Interviewer: A tryptophan on a short helix, right beside another tryptophan, stands out at this site. It belongs to an alkaline proteinase inhibitor/outer membrane lipoprotein Omp19 domain-containing protein from Pseudomonadota, and the binder is an 86-residue helical miniprotein.

The target, possibly one domain of the protein, is: MQKPIQWLRLASLGLMLTFCLLANSKAEVQALNGTAVQKLALQGTWAAEDAELGYWSWGADNTVCFRLHNQTGDCADTGTWRINDDVMCYELTWWGKSVGIRTNCFTVHALGDDRYEALYHGGAMVSTFIHFRVLS

The starting binder is: MSRKTRRARRLERRLERRARRAERRMEGKPPEEIERRASGFILKSFFIALRYAVAAGNPEEREQVVEVFKEFAARVQERAAELKAQ

Modelled complex:
């Protein structure tokens, strides 16, 4: 009989206020425009800095191959991607449908030092991110 | 237990450990920060659970992994709603 207890919350609003308003003004570093995001996607495989997340290879035919352990070999899942304005979205076919998470949409921001942030939108008020590098 | 496969049980334990760490980081935060952290936690757990689903050796094991993740995500959402009331 085992009952672990820590359940956590989902709720709303990301807040970037306080004394750091000037720093938050710098946090207004704008997303890459859609042309720049497309160029970055076609430049090479995106590798999450968190090794538990994986690798995305974006095809010029608007396909995506998601891989778990490396930038080559068989895809763990596949899907499609597109860019509208400055927002990139993709869907994983098998896994996304299995668990009910269908479309992943984000903007891309350059962090310097060849690092990028995919800032995901989980609803109107909720954002989270994945940091990645582009492999050549 | 004997009803869950070893792989589904391993995922469940891993997600619970991650949830304990995430909860500690959310204590004392404003509701908007709690929501942002919970959404990020679910997003990252979605990819972690995919690793276990791909490694499943048969359809039953894969279905159990799917169910573990879905139940987990629902509980995280429920906890987030509870925390708005506090």

How do they meet?

Designer: That tryptophan is the target's Trp95, next to Trp94. The binder's second helix lies against them and the neighbouring strands, helped by the third helix, while arginines on the first reach the target's Glu52. All structures and outcomes here are model predictions, so experiments might show something different.

Interviewer: What does E33Y/E35M do? On the binder's second helix, Glu33 has no steady contact and Glu35 grazes the target's Val126.

Designer: It ranks far lower than the start. The binder shifts, Tyr33 finds no partner, and Met35 only brushes the target's Met125 and Val126. Two charges likely to face water are traded for hydrophobic groups with little burial, which may be the cost.

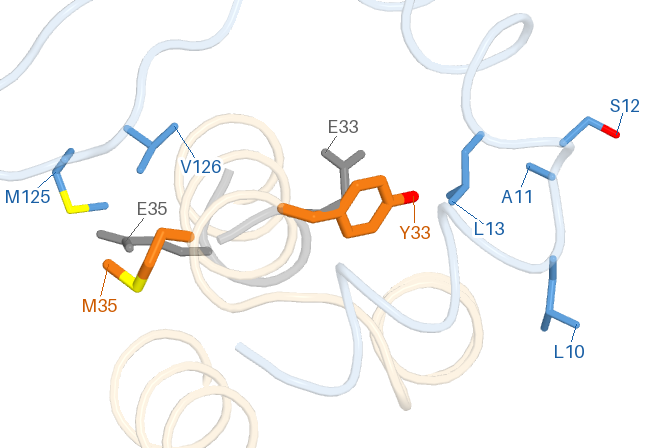
E33Y/E35M near the target's Met125 and Val126, with old side chains gray, new ones orange and target residues blue. Here and below, any dashes link polar atoms that lie close in one sampled model; the text follows the consensus of the predictions, so the two can differ.

Interviewer: And G40T/R51L? Binder Gly40 lightly touches the target's Thr128. Arg51 hydrogen-bonds to the target's His69 and the backbones of Ala51, Glu52 and Leu68.

Designer: This is expected to reduce affinity greatly, and no reliable pose emerges. A leucine side chain cannot make those bonds between the target's loops. Threonine may also crowd the space glycine leaves, so either could be responsible.

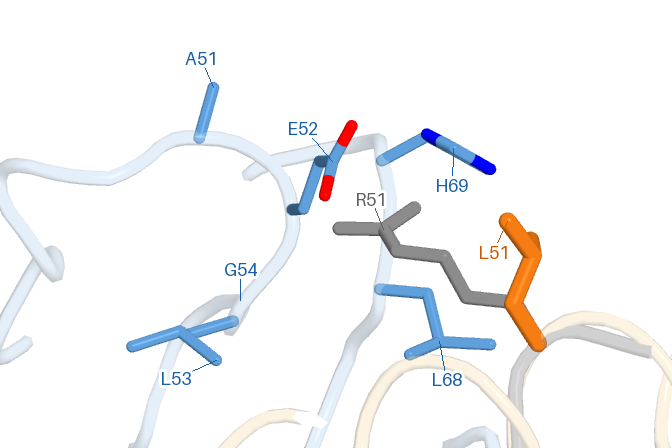
R51L beside the target's Ala51, Glu52, Leu68 and His69.

Interviewer: How about E32K/L50K? Binder Glu32 has no lasting contact, while Leu50 nestles against the target's Phe66, Trp94 and Trp95.

Designer: The variant ranks much lower. In a shifted pose, Lys50 forms a salt bridge with the target's Asp77 but leaves Trp94, and binder Arg51 loses its bond to the target's Ala51. Lys32 stays free. The salt bridge probably doesn't repay putting a charge among aromatic rings.

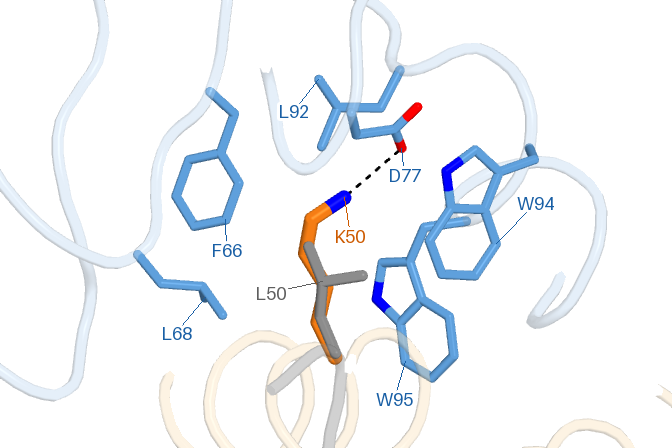
L50K among the target's Phe66, Asp77, Trp94 and Trp95.

Interviewer: What about S39Y/V54L? Binder Ser39 skims the target's Val126 and Thr128, and Val54 rests on its Leu68 and Trp94.

Designer: It ranks far lower, without a trustworthy pose. Both side chains grow on the binding face of the second helix, so one or both may hold it off the target.

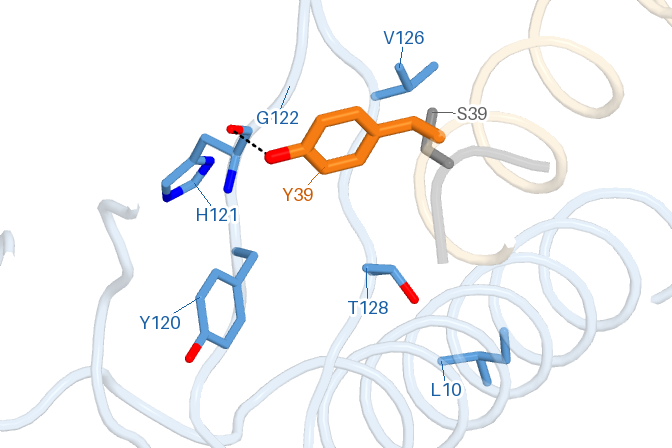
S39Y near the target's Tyr120, Val126 and Thr128.

Interviewer: Take A49L/L50M. Binder Ala49 lies against the target's Trp95, next to Leu50 in its aromatic pocket.

Designer: A large reduction in affinity is expected. The pose changes and both positions leave Trp95: Leu49 meets the target's Trp94, and Met50 its Phe66, Asp77 and Trp94. Binder Lys44 gains a backbone bond to the target's Phe129, but Phe46 loses its own to Trp95. The pair seems to disturb the fit around that tryptophan.

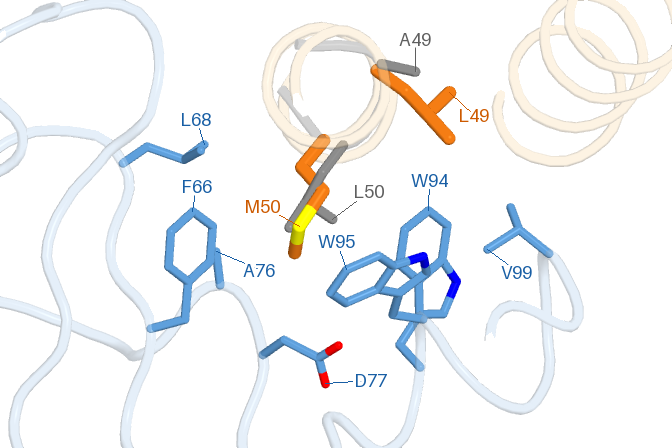
A49L/L50M with the target's Phe66, Asp77, Trp94 and Trp95.

Interviewer: What happens with E32D/F46V? Binder Glu32 is free. Phe46 contacts the target's Leu92, Trp95, Val99 and Ile101, with a backbone hydrogen bond to Trp95.

Designer: That ranks far lower. Asp32 remains free, and Val46 keeps only its packing against Trp95. As the binder moves, its Ala53 and Val66 lose Trp95 and its Val54 loses Trp94. Valine is probably too short to fill the ring's place.

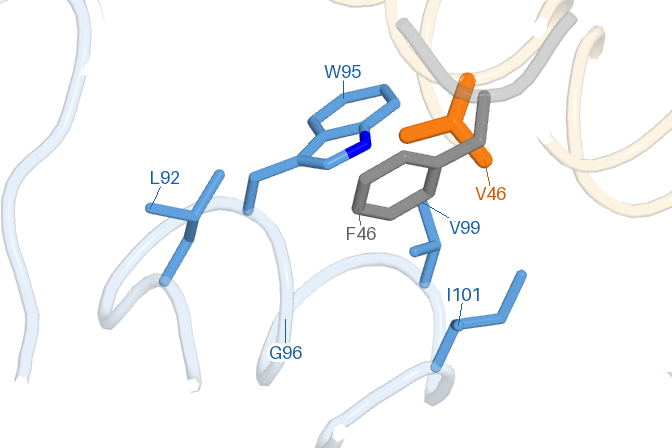
F46V facing the target's Leu92, Trp95, Val99 and Ile101.

Interviewer: And F46V/L50M, changing both binder residues that flank the target's Trp95?

Designer: Affinity is expected to fall sharply. Val46 again reaches only Trp95, while Met50 loses the target's Trp94 and picks up Ala76 and Asp77. In the altered pose, the binder's third helix also gives up contacts with Trp94 and Ile101. Each mutation has only appeared with a partner, so I can't divide the blame.

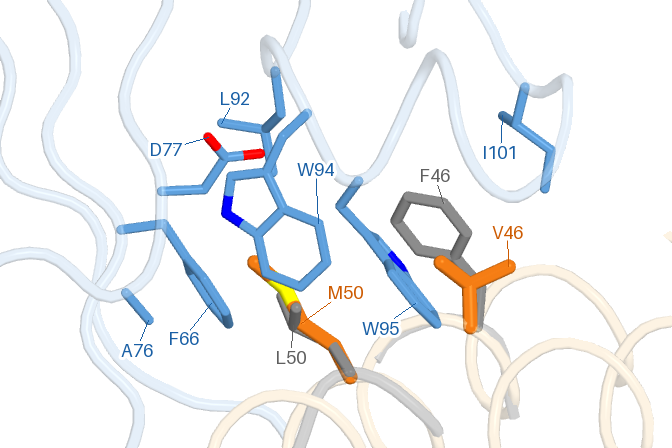
F46V/L50M among the target's Phe66, Leu92, Trp94 and Trp95.

Interviewer: What of E33D/S39T? Binder Glu33 has no partner, and Ser39 just reaches the target's Val126 and Thr128.

Designer: It ranks lower. The pose moves, Asp33 is unpaired, and Thr39 grazes only Thr128. Aspartate and the beta-branched threonine both suit helices less well than the residues they replace, which could contribute.

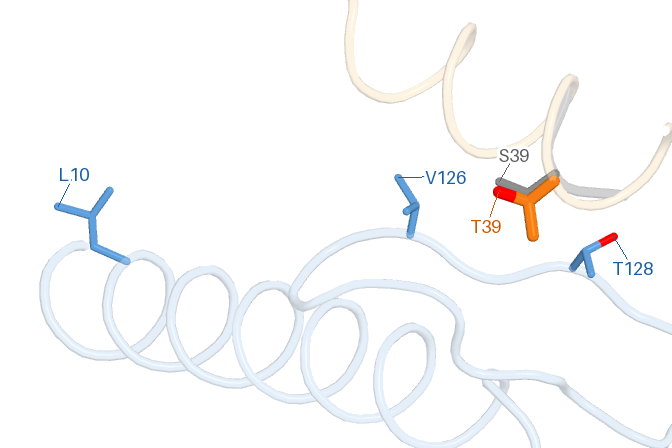
S39T beside the target's Val126 and Thr128.

Interviewer: Consider E35T/A49W. Binder Glu35 brushes the target's Val126, and Ala49 sits on its Trp95.

Designer: The expected loss of affinity is large, and no pose is dependable. A bulky ring may not fit where a methyl group meets Trp95. That would agree with the leucine variant at 49, though neither mutation stands alone.

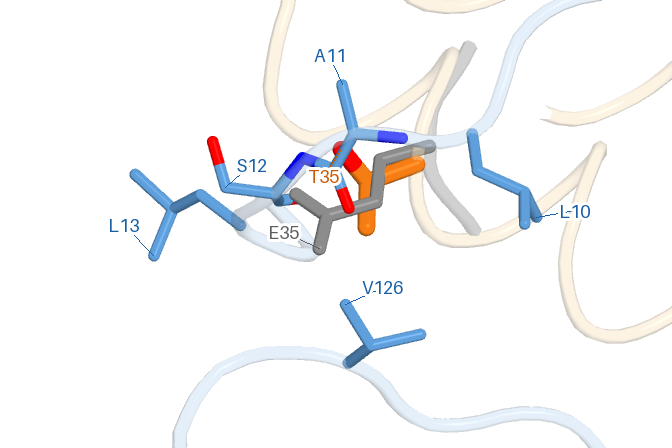
E35T near the target's Val126, with the variant laid onto the earlier design's pose.

Interviewer: And E32A/S39V, at the binder's unpaired Glu32 and at Ser39, lightly touching the target's Val126 and Thr128?

Designer: This one ranks lower. The binder shifts, Ala32 touches nothing steadily, and Val39 keeps the same faint contacts. They don't explain the drop, though all three larger residues tried at 39 appear in lower-ranking variants, hinting at limited room.

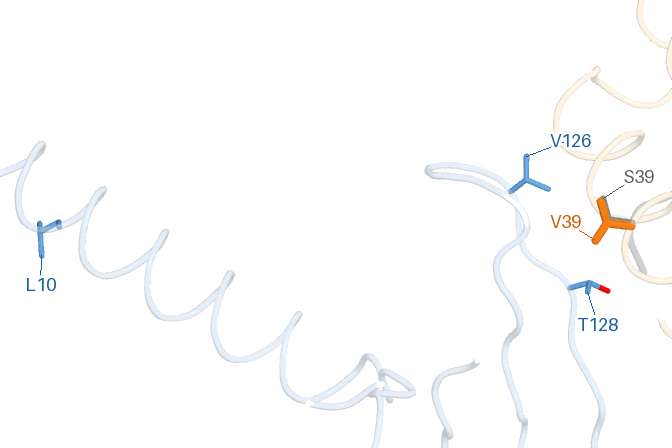
S39V next to the target's Val126 and Thr128.

Interviewer: How does F46M/A80I fare? Binder Phe46 fills the space by the target's Leu92, Trp95, Val99 and Ile101. Ala80, on the third helix, has no steady contact.

Designer: It is expected to reduce affinity substantially. Met46 retains Trp95 and Ile101 but loses the other two and the backbone bond, while Ile80 stays off the target. The pose shifts, and although binder Phe69 gains Trp95, binder Ala53 and Val54 each lose a tryptophan. Like valine, methionine seems a poor substitute for the broad ring.

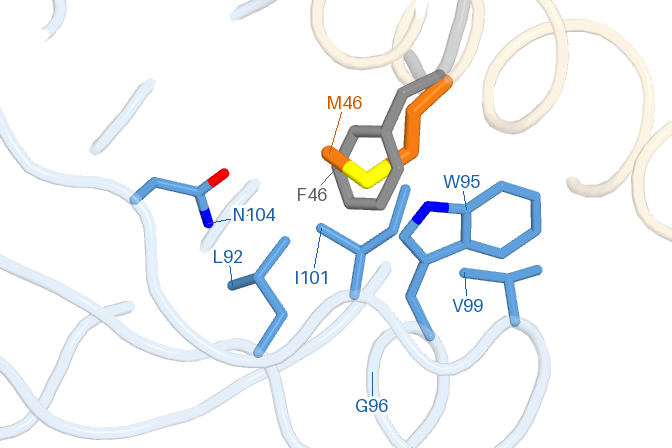
F46M against the target's Leu92, Trp95, Val99 and Ile101.

Interviewer: What about A38D/L83I? Neither binder residue, on the second and third helices respectively, steadily touches the target.

Designer: It ranks far lower. The replacements make no steady contact either, but the pose moves and binder Arg18 loses its salt bridge to the target's Glu52. Direct contacts explain little here. Aspartate in mid-helix might unsettle the binder's fold.

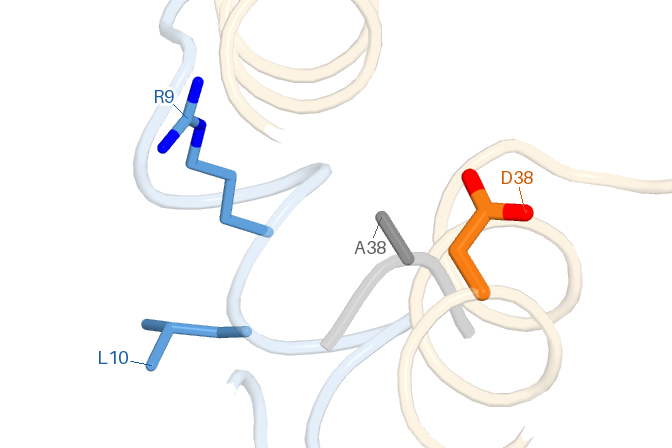
A38D near the target's Arg9 and Leu10.

Interviewer: And R21E/G57E? Binder Arg21 is on the first helix and Gly57 in the loop after the second, both without steady target contact.

Designer: This ranks higher and becomes the best design so far, so both mutations carry forward. Neither glutamate engages the target. The pose shifts, separating binder Arg18 from the target's Glu52 and binder Lys44 from its Leu53, so contacts don't account for the gain. Perhaps negative charges help stabilize this arginine-rich binder.

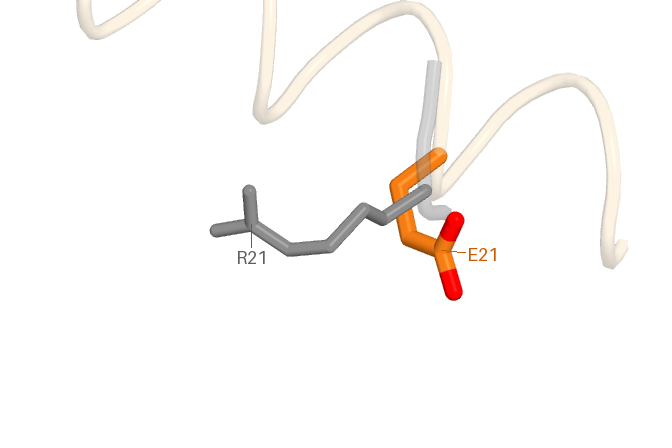
R21E, with the old binder laid onto the new pose and no target residue close enough to draw.

Interviewer: On that background, what does R37Q/L50Y do? Binder Arg37, on the second helix, is unpaired, and Leu50 meets the target's Phe66, Trp94 and Trp95.

Designer: It ranks far below the best design so far. Gln37 is unpaired too. Tyr50 keeps all three aromatic neighbours and hydrogen-bonds to the target's Asp77 and the backbone of Ala76. Added bonds need not mean a better fit, and the pocket may simply prefer leucine's shape.

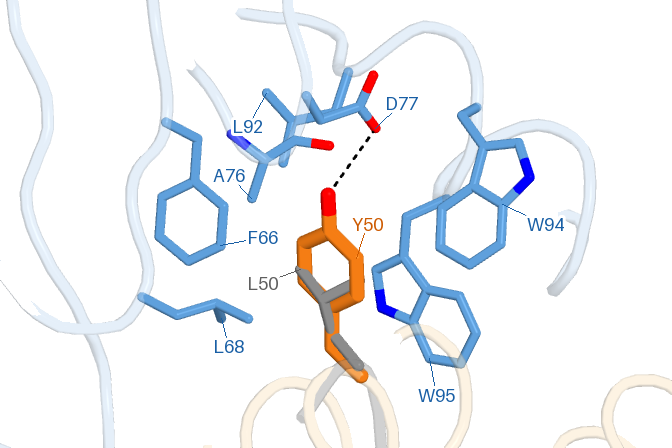
L50Y with the target's Phe66, Ala76, Asp77, Trp94 and Trp95.

Interviewer: And R37D/L50N, at the same free arginine and pocket leucine?

Designer: Affinity is expected to drop steeply. Asp37 makes no steady contact, Asn50 keeps the target's Phe66 and Trp95 but not Trp94, and binder Arg51 loses its backbone bond to the target's Glu52. A polar amide probably sits poorly among those rings.

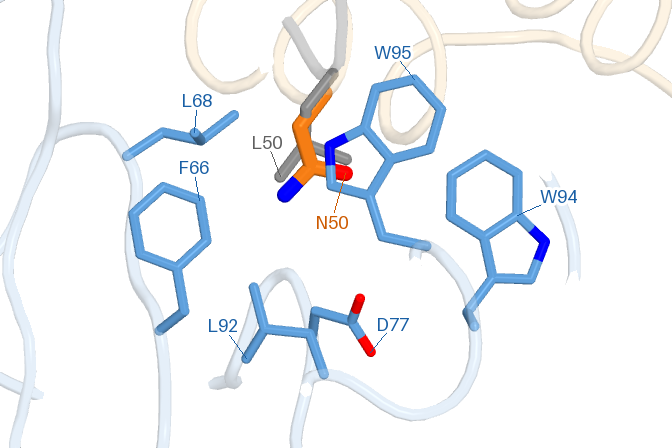
L50N among the target's Phe66, Trp94 and Trp95.

Interviewer: What about S2A/R37I? Binder Ser2 is near the start of the chain and, like Arg37, has no steady target contact.

Designer: This is expected to enhance affinity, and both mutations join the best design so far. Neither new residue holds on to the target, though binder Lys44 now lies against the target's Glu52. The effect is presumably indirect, and I can't assign it to either mutation.

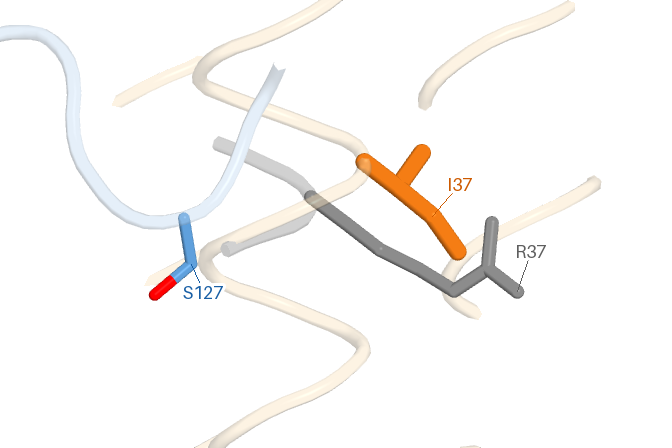
R37I near the target's Ser127.

Interviewer: From there, how does L43I/L50R do? Binder Leu43 lies on the target's Tyr120, Met125, Thr128 and Ile130, and Leu50 on its Phe66, Leu68, Trp94 and Trp95.

Designer: It ranks much lower, with no credible pose. Arginine would bring a charge into a hydrophobic pocket, as lysine does, and isoleucine's branching may spoil the other patch too.

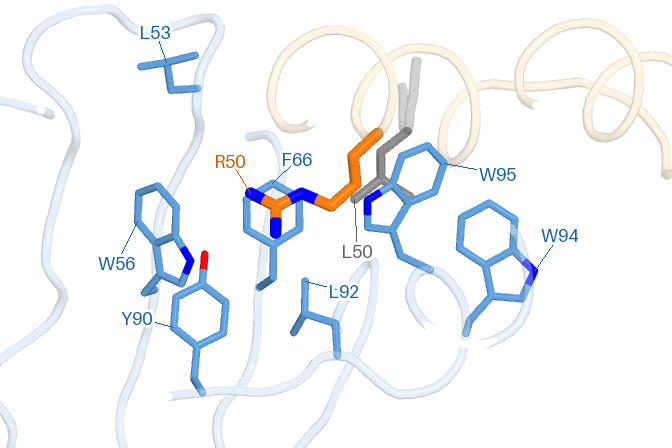
L50R among the target's Trp56, Phe66, Trp94 and Trp95.

Interviewer: Which design is best overall?

Designer: The one carrying S2A/R21E/R37I/G57E, which ranks higher than the start and has a confidently predicted interface: MARKTRRARRLERRLERRAREAERRMEGKPPEEIERIASGFILKSFFIALRYAVAAENPEEREQVVEVFKEFAARVQERAAELKAQ

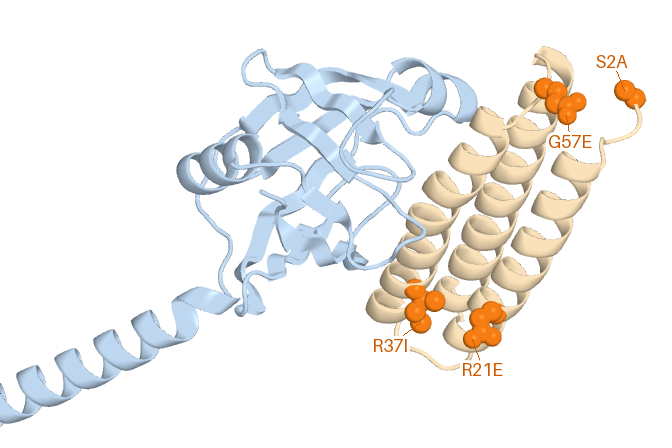
The final complex, target pale blue and binder pale orange, with side chains that differ from the start as orange spheres.

Interviewer: So what does this target want from a binder?

Designer: The predictions favor a hydrophobic helix face fitted around the target's Trp94 and Trp95. On the binder, that means an aromatic Phe46 reaching the target's Leu92, Val99 and Ile101, Leu50 against its Phe66, and compact Ala49, Ala53 and Val54 beside the tryptophans. Binder Leu43 covers the target's Tyr120 and Ile130, and Phe47, never varied, covers its Leu53 and Trp56.

At the edge, the favored design has binder Arg51 bonding to the target's loop backbone and His69, Arg14 pairing with its Glu52, and Lys44 with its Asp50 and Glu52. A small Ser39 bonds to the backbone of the target's Val126.

The predictions argue against shrinking Phe46, replacing Leu50 or Arg51, and adding bulk at binder positions 39, 49 or 54, though every mutation comes paired with another. The gains come from positions without steady target contact, but so do some losses, so even those deserve care.